The target is the bAvd-like domain-containing protein from Legionella shakespearei.

Target sequence: MSLYTDLPVFRDAWQLALRVFEYTKEFGREHKYTLGQDMKKDSLQLVRHLYRANKSQDKRVYLEAFLDDYEFLKLEIRMAAEMRLLSMKKQAA

Starting minibinder sequence: MSRRRRILRLLDALFDDDDEQAAYRDLLERVGDGDADGYRKFLRMMSEDLDFLIRVFDGDDDDE

Backbone model:
Amino acid sequence: MSLYTDLPVFRDAWQLALRVFEYTKEFGREHKYTLGQDMKKDSLQLVRHLYRANKSQDKRVYLEAFLDDYEFLKLEIRMAAEMRLLSMKKQAA
Amino acid sequence: MSRRRRILRLLDALFDDDDEQAAYRDLLERVGDGDADGYRKFLRMMSEDLDFLIRVFDGDDDDE
Repeated sequence: MSLYTDLPVFRDAWQLALRVFEYTKEFGREHKYTLGQDMKKDSLQLVRHLYRANKSQDKRVYLEAFLDDYEFLKLEIRMAAEMRLLSMKKQAA
Repeated sequence: MSRRRRILRLLDALFDDDDEQAAYRDLLERVGDGDADGYRKFLRMMSEDLDFLIRVFDGDDDDE
């Protein structure tokens, strides 16, 4: 496979995206196609920006985009937590 | 501690780190200058941040 998939940061971004997809599928309908959709999109953008940075000589532009989307994803996760949308897997009762 | 409170605490810690934000800006300038060490440091620092954030999702609440 490619060298960039062995980078810890790529694996972490990939794993974060998987968590985002897993948790957002449990959002109620009203949030699933709004906040949940945006969270999933932004998490995939992190992976995309790393892929592009790895392939480009002009890495700065993609890392700036990565950092911007990362900061916004943190805000979205915070919002979901404040709205009590991130409680998947805690209840079996 | 509830997952919600854990997430909010951890995100507050990440948002309150002005030194880290300045470090990212410095590393981006170095990357723009073609500094390969700056690129590797950016990736390493971001990996640590992402790892921390992933732990937010992996830490289930036991007593909610």

All structures and binding outcomes here are predictions drawn from a modeled interface, not measurements.

The first variant makes the swap F42D in the binder's third helix, and the predicted effect is strongly negative. The original phenylalanine rests against target L63, whereas with aspartate the binder cannot be placed on the target with any certainty. There are no new contacts to interpret, but a short, charged side chain is probably a poor substitute for a ring that covers a leucine. The starting design remains the running best.

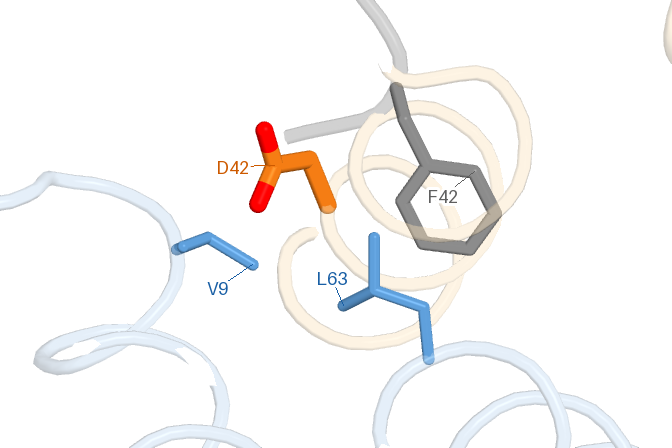
F42D near target V9 and L63, with the variant laid onto the earlier design's pose, the old side chain in gray, the new one in orange and target residues in blue. Only one of the repeated predictions is pictured each time, with dashes for its possible hydrogen bonds; a bond that most other predictions lack is treated as absent in the text.

D63P, in the binder's C-terminal tail, leaves predicted binding about the same. Neither aspartate nor proline keeps up a contact with the target, which may be why removing the charge and stiffening the backbone matter little. Binder I54 picks up target R19 elsewhere, but the swap is not kept.

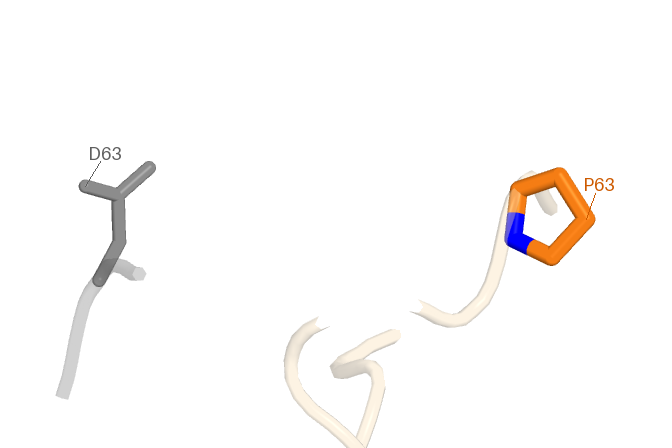
D63P, with the old binder laid onto the new pose and no target residue close enough to draw.

With M46Y in the third helix, the binder is predicted to bind worse. Methionine lies among target V9, F66 and Y70. Tyrosine keeps F66 and Y70 but trades V9 for L67, while binder F42 also reaches target F66. A rigid ring may fit this nonpolar patch less well than a flexible chain, and methionine stays.

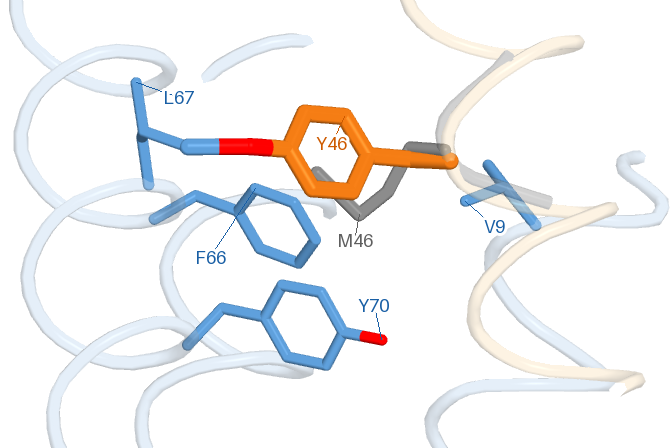
M46Y among target V9, F66, L67 and Y70.

Y24R, in the second helix, is computed to be roughly neutral. Arginine preserves the tyrosine's contact with target L67 and adds a salt bridge to E71, but it also brings positive charge near target K74. Binder L28 loses target E64, and binder M46 loses target V9. The gains and losses plausibly cancel, and the running best is unchanged.

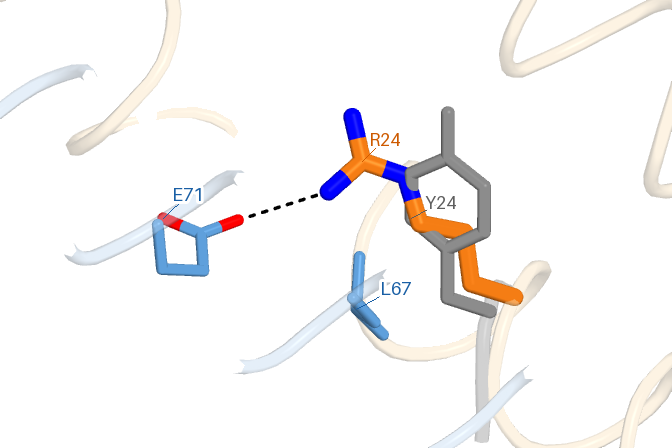
Y24R beside target L67 and E71.

The swap M46L is expected to make little difference to affinity. Leucine holds on to target V9 and F66 while giving up methionine's contact with Y70. This suggests that another aliphatic side chain can serve here without reaching Y70. The swap is not carried forward.

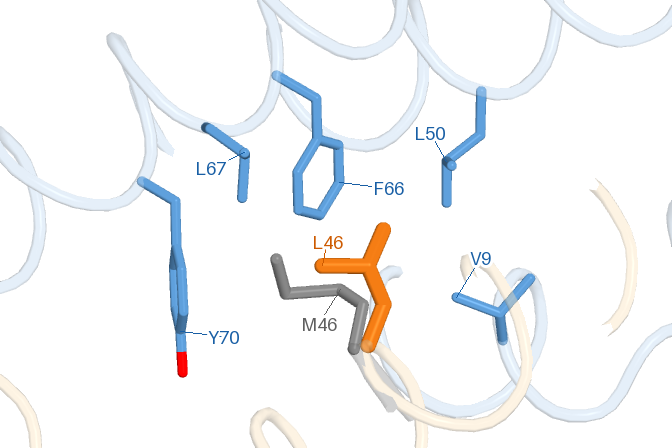
M46L with target V9, F66, L67 and Y70 around it.

F42Y has no appreciable predicted effect and is set aside. Tyrosine sits against target L63 as phenylalanine does and adds a hydrogen bond to its backbone, while binder R3 and I7 lose their contacts with target L86. Taken with the aspartate variant, this suggests that the ring covering L63 is the useful feature and that an added hydroxyl is tolerated.

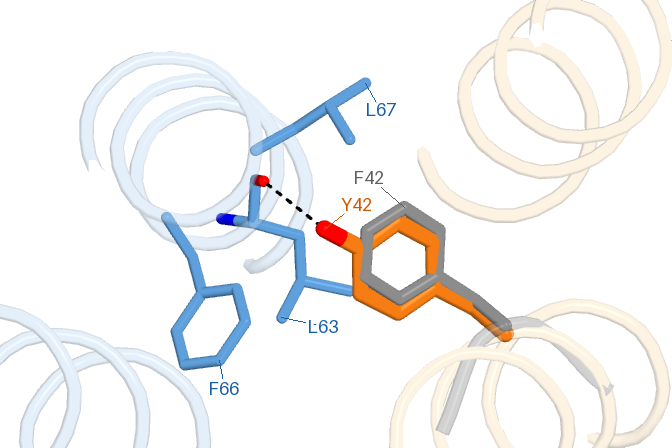
F42Y next to target L63, F66 and L67.

In the first helix, R3K gives a variant predicted to bind about as well as the running best. Arginine leans on target Y23 and hydrogen-bonds to the backbone of L86. Lysine does neither and ends up near the like charge of target K90. Binder I7 also loses target L86, and binder L11 loses target K74. The contacts do not explain why these losses cost so little. Arginine is retained.

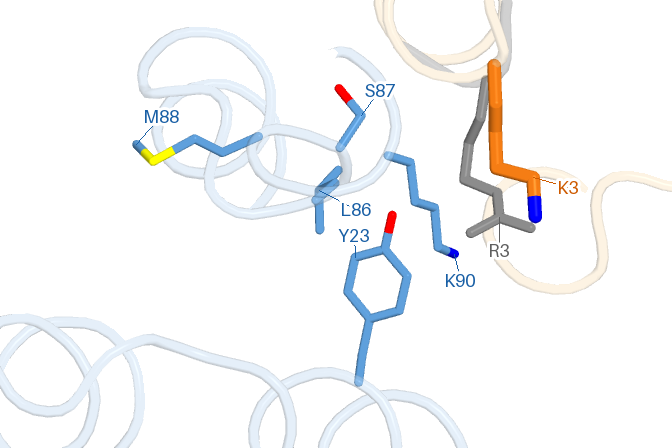
R3K near target Y23, L86, S87, M88 and K90.

L50R, in the third helix, is expected to reduce affinity sharply. Leucine nestles against target D12, A13 and Y70. Arginine still touches D12 and A13, but leaves Y70 for L16 and F66 and forms no salt bridge with D12. Among other shifts, binder L53 gains target Y70 and binder R3 loses its hydrogen bond to target L86. The likely cost is an unpaired charge in largely nonpolar surroundings, and the swap is dropped.

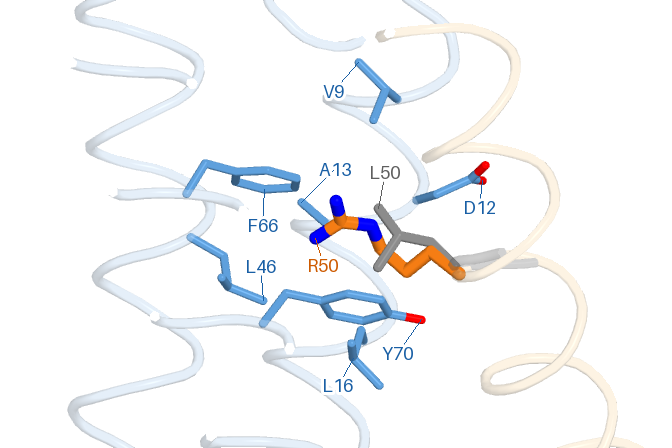
L50R amid target V9, D12, A13, L16, F66 and Y70.

For L11F in the first helix, the computed effect is essentially nil. Phenylalanine meets the same target residues as leucine, namely K74, I77 and R78, where the long carbon stems of the basic residues offer nonpolar surface. Elsewhere, binder D61 gains target K89 and binder I7 loses target L86. The site seems to accept a larger hydrophobic group without rewarding it, so leucine stays.

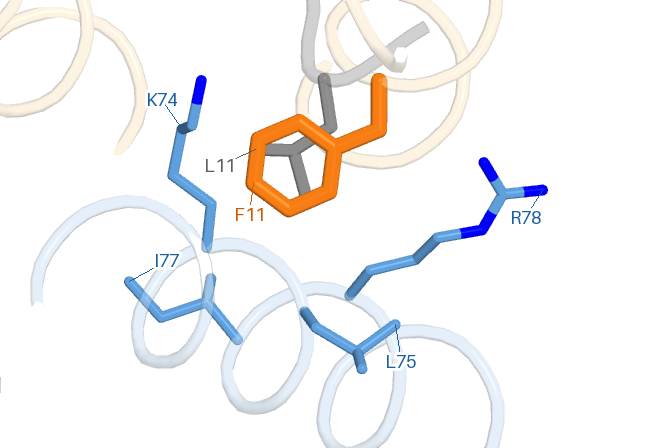
L11F against target K74, L75, I77 and R78.

M46I leaves expected affinity about where it is. Like leucine, isoleucine keeps target V9 and F66 and lets go of Y70, and binder R3 loses its hydrogen bond to the target L86 backbone. The position appears to tolerate different aliphatic shapes, and the running best keeps its methionine.

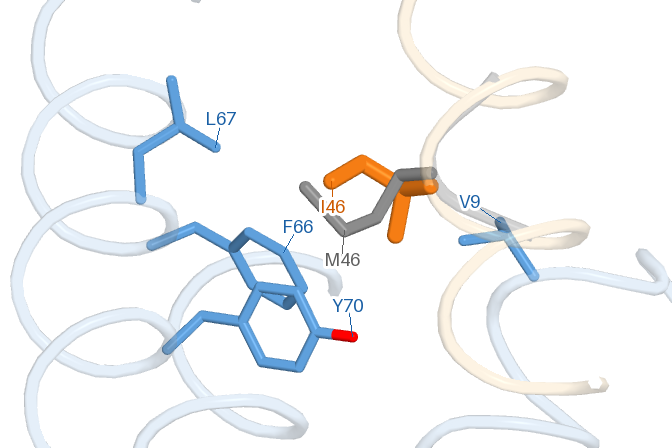
M46I within reach of target V9, F66, L67 and Y70.

At the end of the third helix, D58E is computed to be neither favorable nor unfavorable. Either acid forms a salt bridge with target R19, so the pairing apparently accommodates the extra methylene. Binder R3 and I7 lose touch with target L86, with no evident penalty. The swap is not adopted.

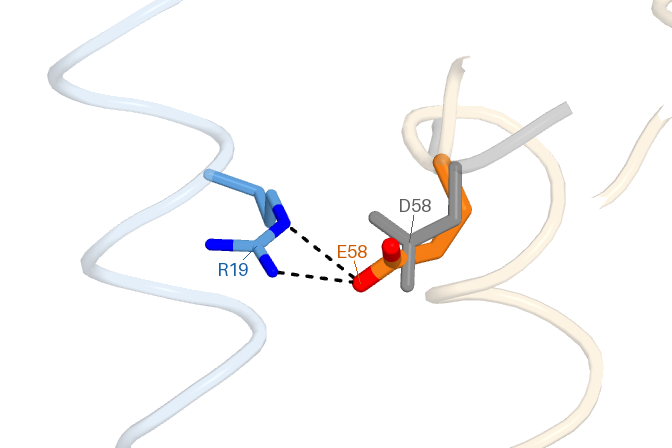
D58E alongside target R19.

R4Q, in the first helix, is expected to enhance affinity. Arginine touches target A81 and R84 and hydrogen-bonds to the A81 backbone, but its positive charge sits close to that of R84. Glutamine keeps the backbone bond, stays against R84, and adds hydrogen bonds to R84 and the backbone of target E82. Replacing repulsion with a neutral polar partner is a likely source of the gain, though other contacts shift too, including a new hydrogen bond from the binder L14 backbone to target K74. This variant becomes the running best.

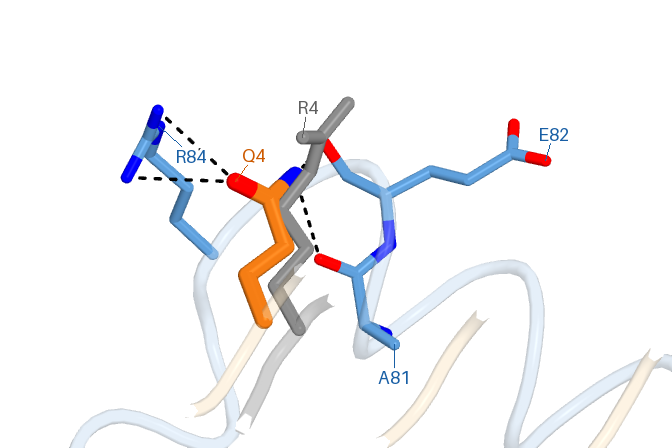
R4Q beside target A81, E82 and R84.

Added on top of R4Q, M46F is computed to be unfavorable. Phenylalanine repeats the tyrosine pattern: it keeps target F66 and Y70 and exchanges V9 for L67, while binder F42 gains target F66. Since both aromatics fare worse while leucine and isoleucine are tolerated, the bulk or shape of the ring is a more likely cause than tyrosine's hydroxyl. The swap is discarded.

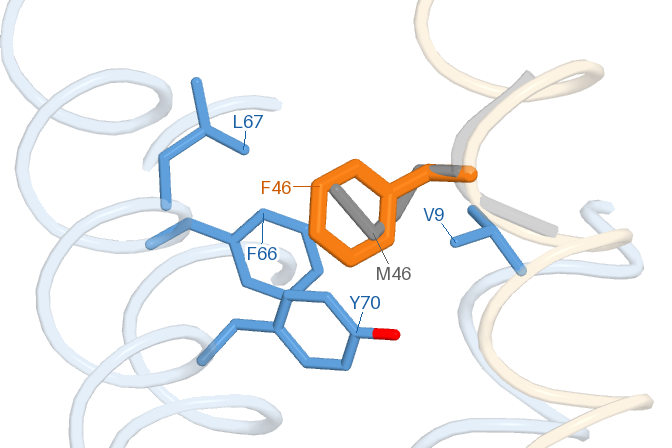
M46F surrounded by target V9, F66, L67 and Y70.

The tail swap D60A produces no real change in predicted binding. Aspartate has no lasting target contact, and alanine only grazes target L86. Binder R3 loses hydrogen bonds to target Y23 and L86, and binder L8 loses target R78. This tail position seems peripheral, and the running best still carries only R4Q.

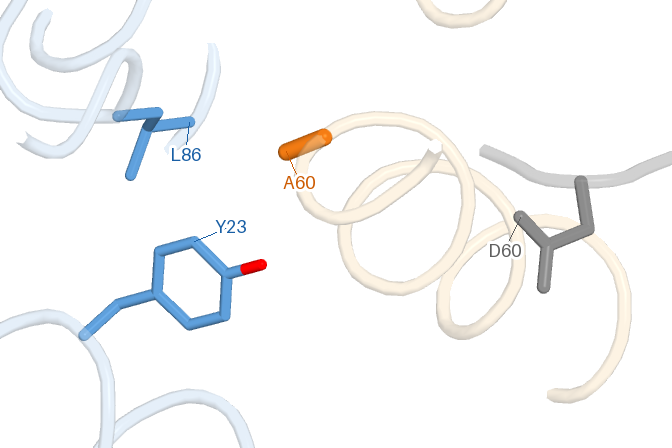
D60A near target Y23 and L86, with the old binder laid onto the new pose.

The predicted effect of D49Q, in the third helix, is positive. Aspartate hardly reaches target Y70, whereas glutamine lies against that ring and hydrogen-bonds to Y70 and target K74. The longer amide probably spans a gap that the short acid cannot. Changes in the first helix may contribute as well: binder Q4 and R5 gain target L85, and binder R3 forms a salt bridge with target E26 while losing its hydrogen bonds to target Y23 and L86 and its contact with S87. D49Q joins R4Q in the running best.

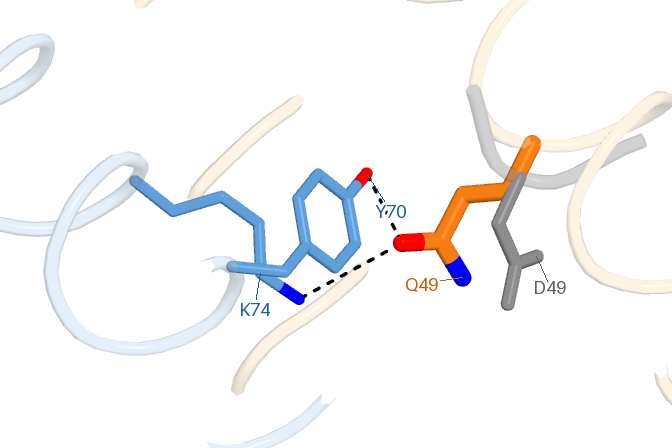
D49Q next to target Y70 and K74.

With D33R in the second helix, the binder is predicted to bind far worse. Neither residue has a persistent target contact, and the changes elsewhere are gains, such as binder L14 meeting target K74, so the contacts do not explain the result. The charge reversal might disturb the binder's own fold, but that is conjecture. Aspartate stays.

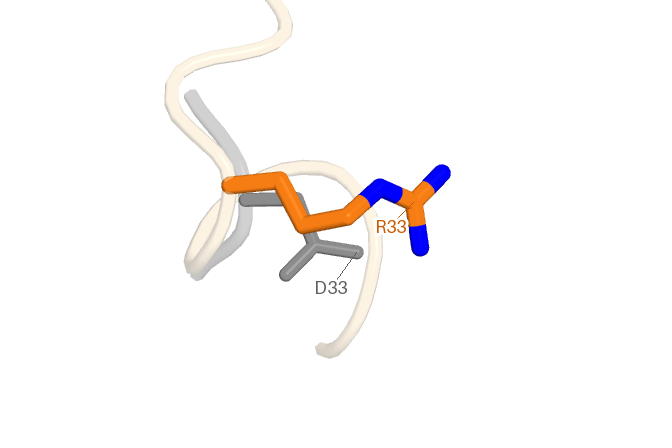
D33R, with no target residue near enough to be shown.

Y39R, early in the third helix, is expected to reduce affinity. Tyrosine covers target K59 and L63, while arginine touches only K59. Contacts in the first helix also rearrange, and binder R3 loses its salt bridge to target E26. Uncovering the nonpolar L63 is a plausible cause of the decline, and the swap is not kept.

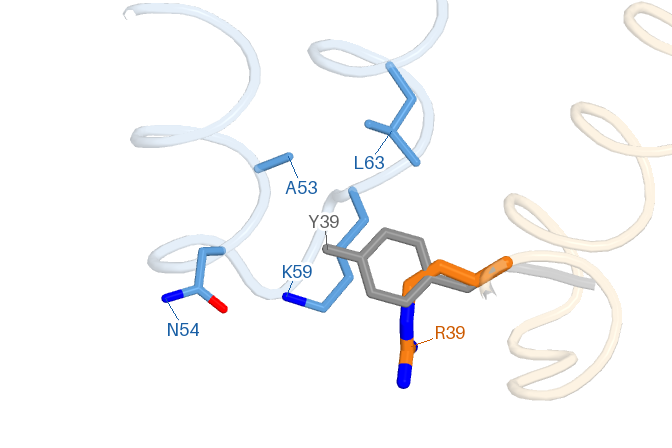
Y39R near target A53, N54, K59 and L63.

F57V, toward the end of the third helix, is computed to be strongly unfavorable. Phenylalanine spans target L16, R19, Y23 and I77, and valine retains all but L16. The smaller side chain probably leaves this pocket underfilled, and valine is also less suited to a helix. New contacts from binder M46, L50 and L53 to target L67, F66 and Y70, respectively, do not compensate. Phenylalanine is retained.

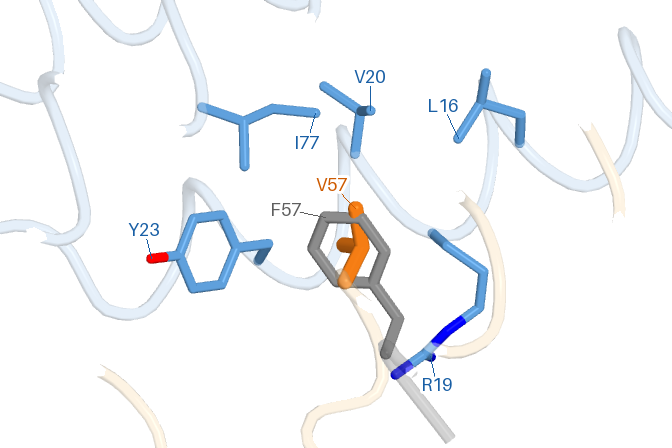
F57V among target L16, R19, V20, Y23 and I77.

The best design overall carries R4Q and D49Q. It is predicted to bind far better than the starting design, and its interface is modeled with confidence.

Final sequence: MSRQRRILRLLDALFDDDDEQAAYRDLLERVGDGDADGYRKFLRMMSEQLDFLIRVFDGDDDDE

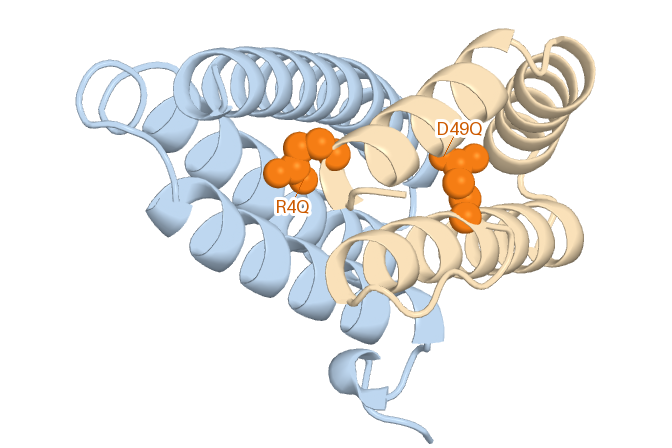
The whole final complex, with the target in pale blue, the binder in pale orange and the side chains changed by R4Q and D49Q as orange spheres.

Against this target, the predictions favor a broad nonpolar interface with well-matched polar residues along its edges. In the binder's third helix, they favor a large ring at position 57 for the pocket formed by target L16, R19, Y23 and I77, and leucine at 50 against target A13 and Y70. Position 46 suits methionine, leucine or isoleucine against target V9 and F66, while 39 and 42 suit aromatic rings over target L63. The modeled interface also includes binder L28 and V31 around target L63, and binder I7, L8, L11 and F15 along the target helix from K74 to E82. Of these, only position 11 is varied, and it accepts leucine or phenylalanine.

At the edges, the predicted gains come from glutamine, at binder position 4 beside target R84 and at 49 within reach of target Y70 and K74. The hydrogen bonds of binder Q4 do not persist in the final model, so relief of charge repulsion may be its more dependable contribution. Either acid at binder position 58 pairs with target R19. Binder D12 pairs with target R78, and binder D51 remains near the like charge of target D12, though no variant probes those pairs. The swaps tried at binder positions 3, 24, 60 and 63 make little predicted difference.

The predictions argue against aspartate at binder position 42, arginine at 4, 39 or 50, an aromatic ring at 46, and a side chain as small as valine at 57. They also favor keeping aspartate over arginine at 33, even though that position makes no sustained contact with the target.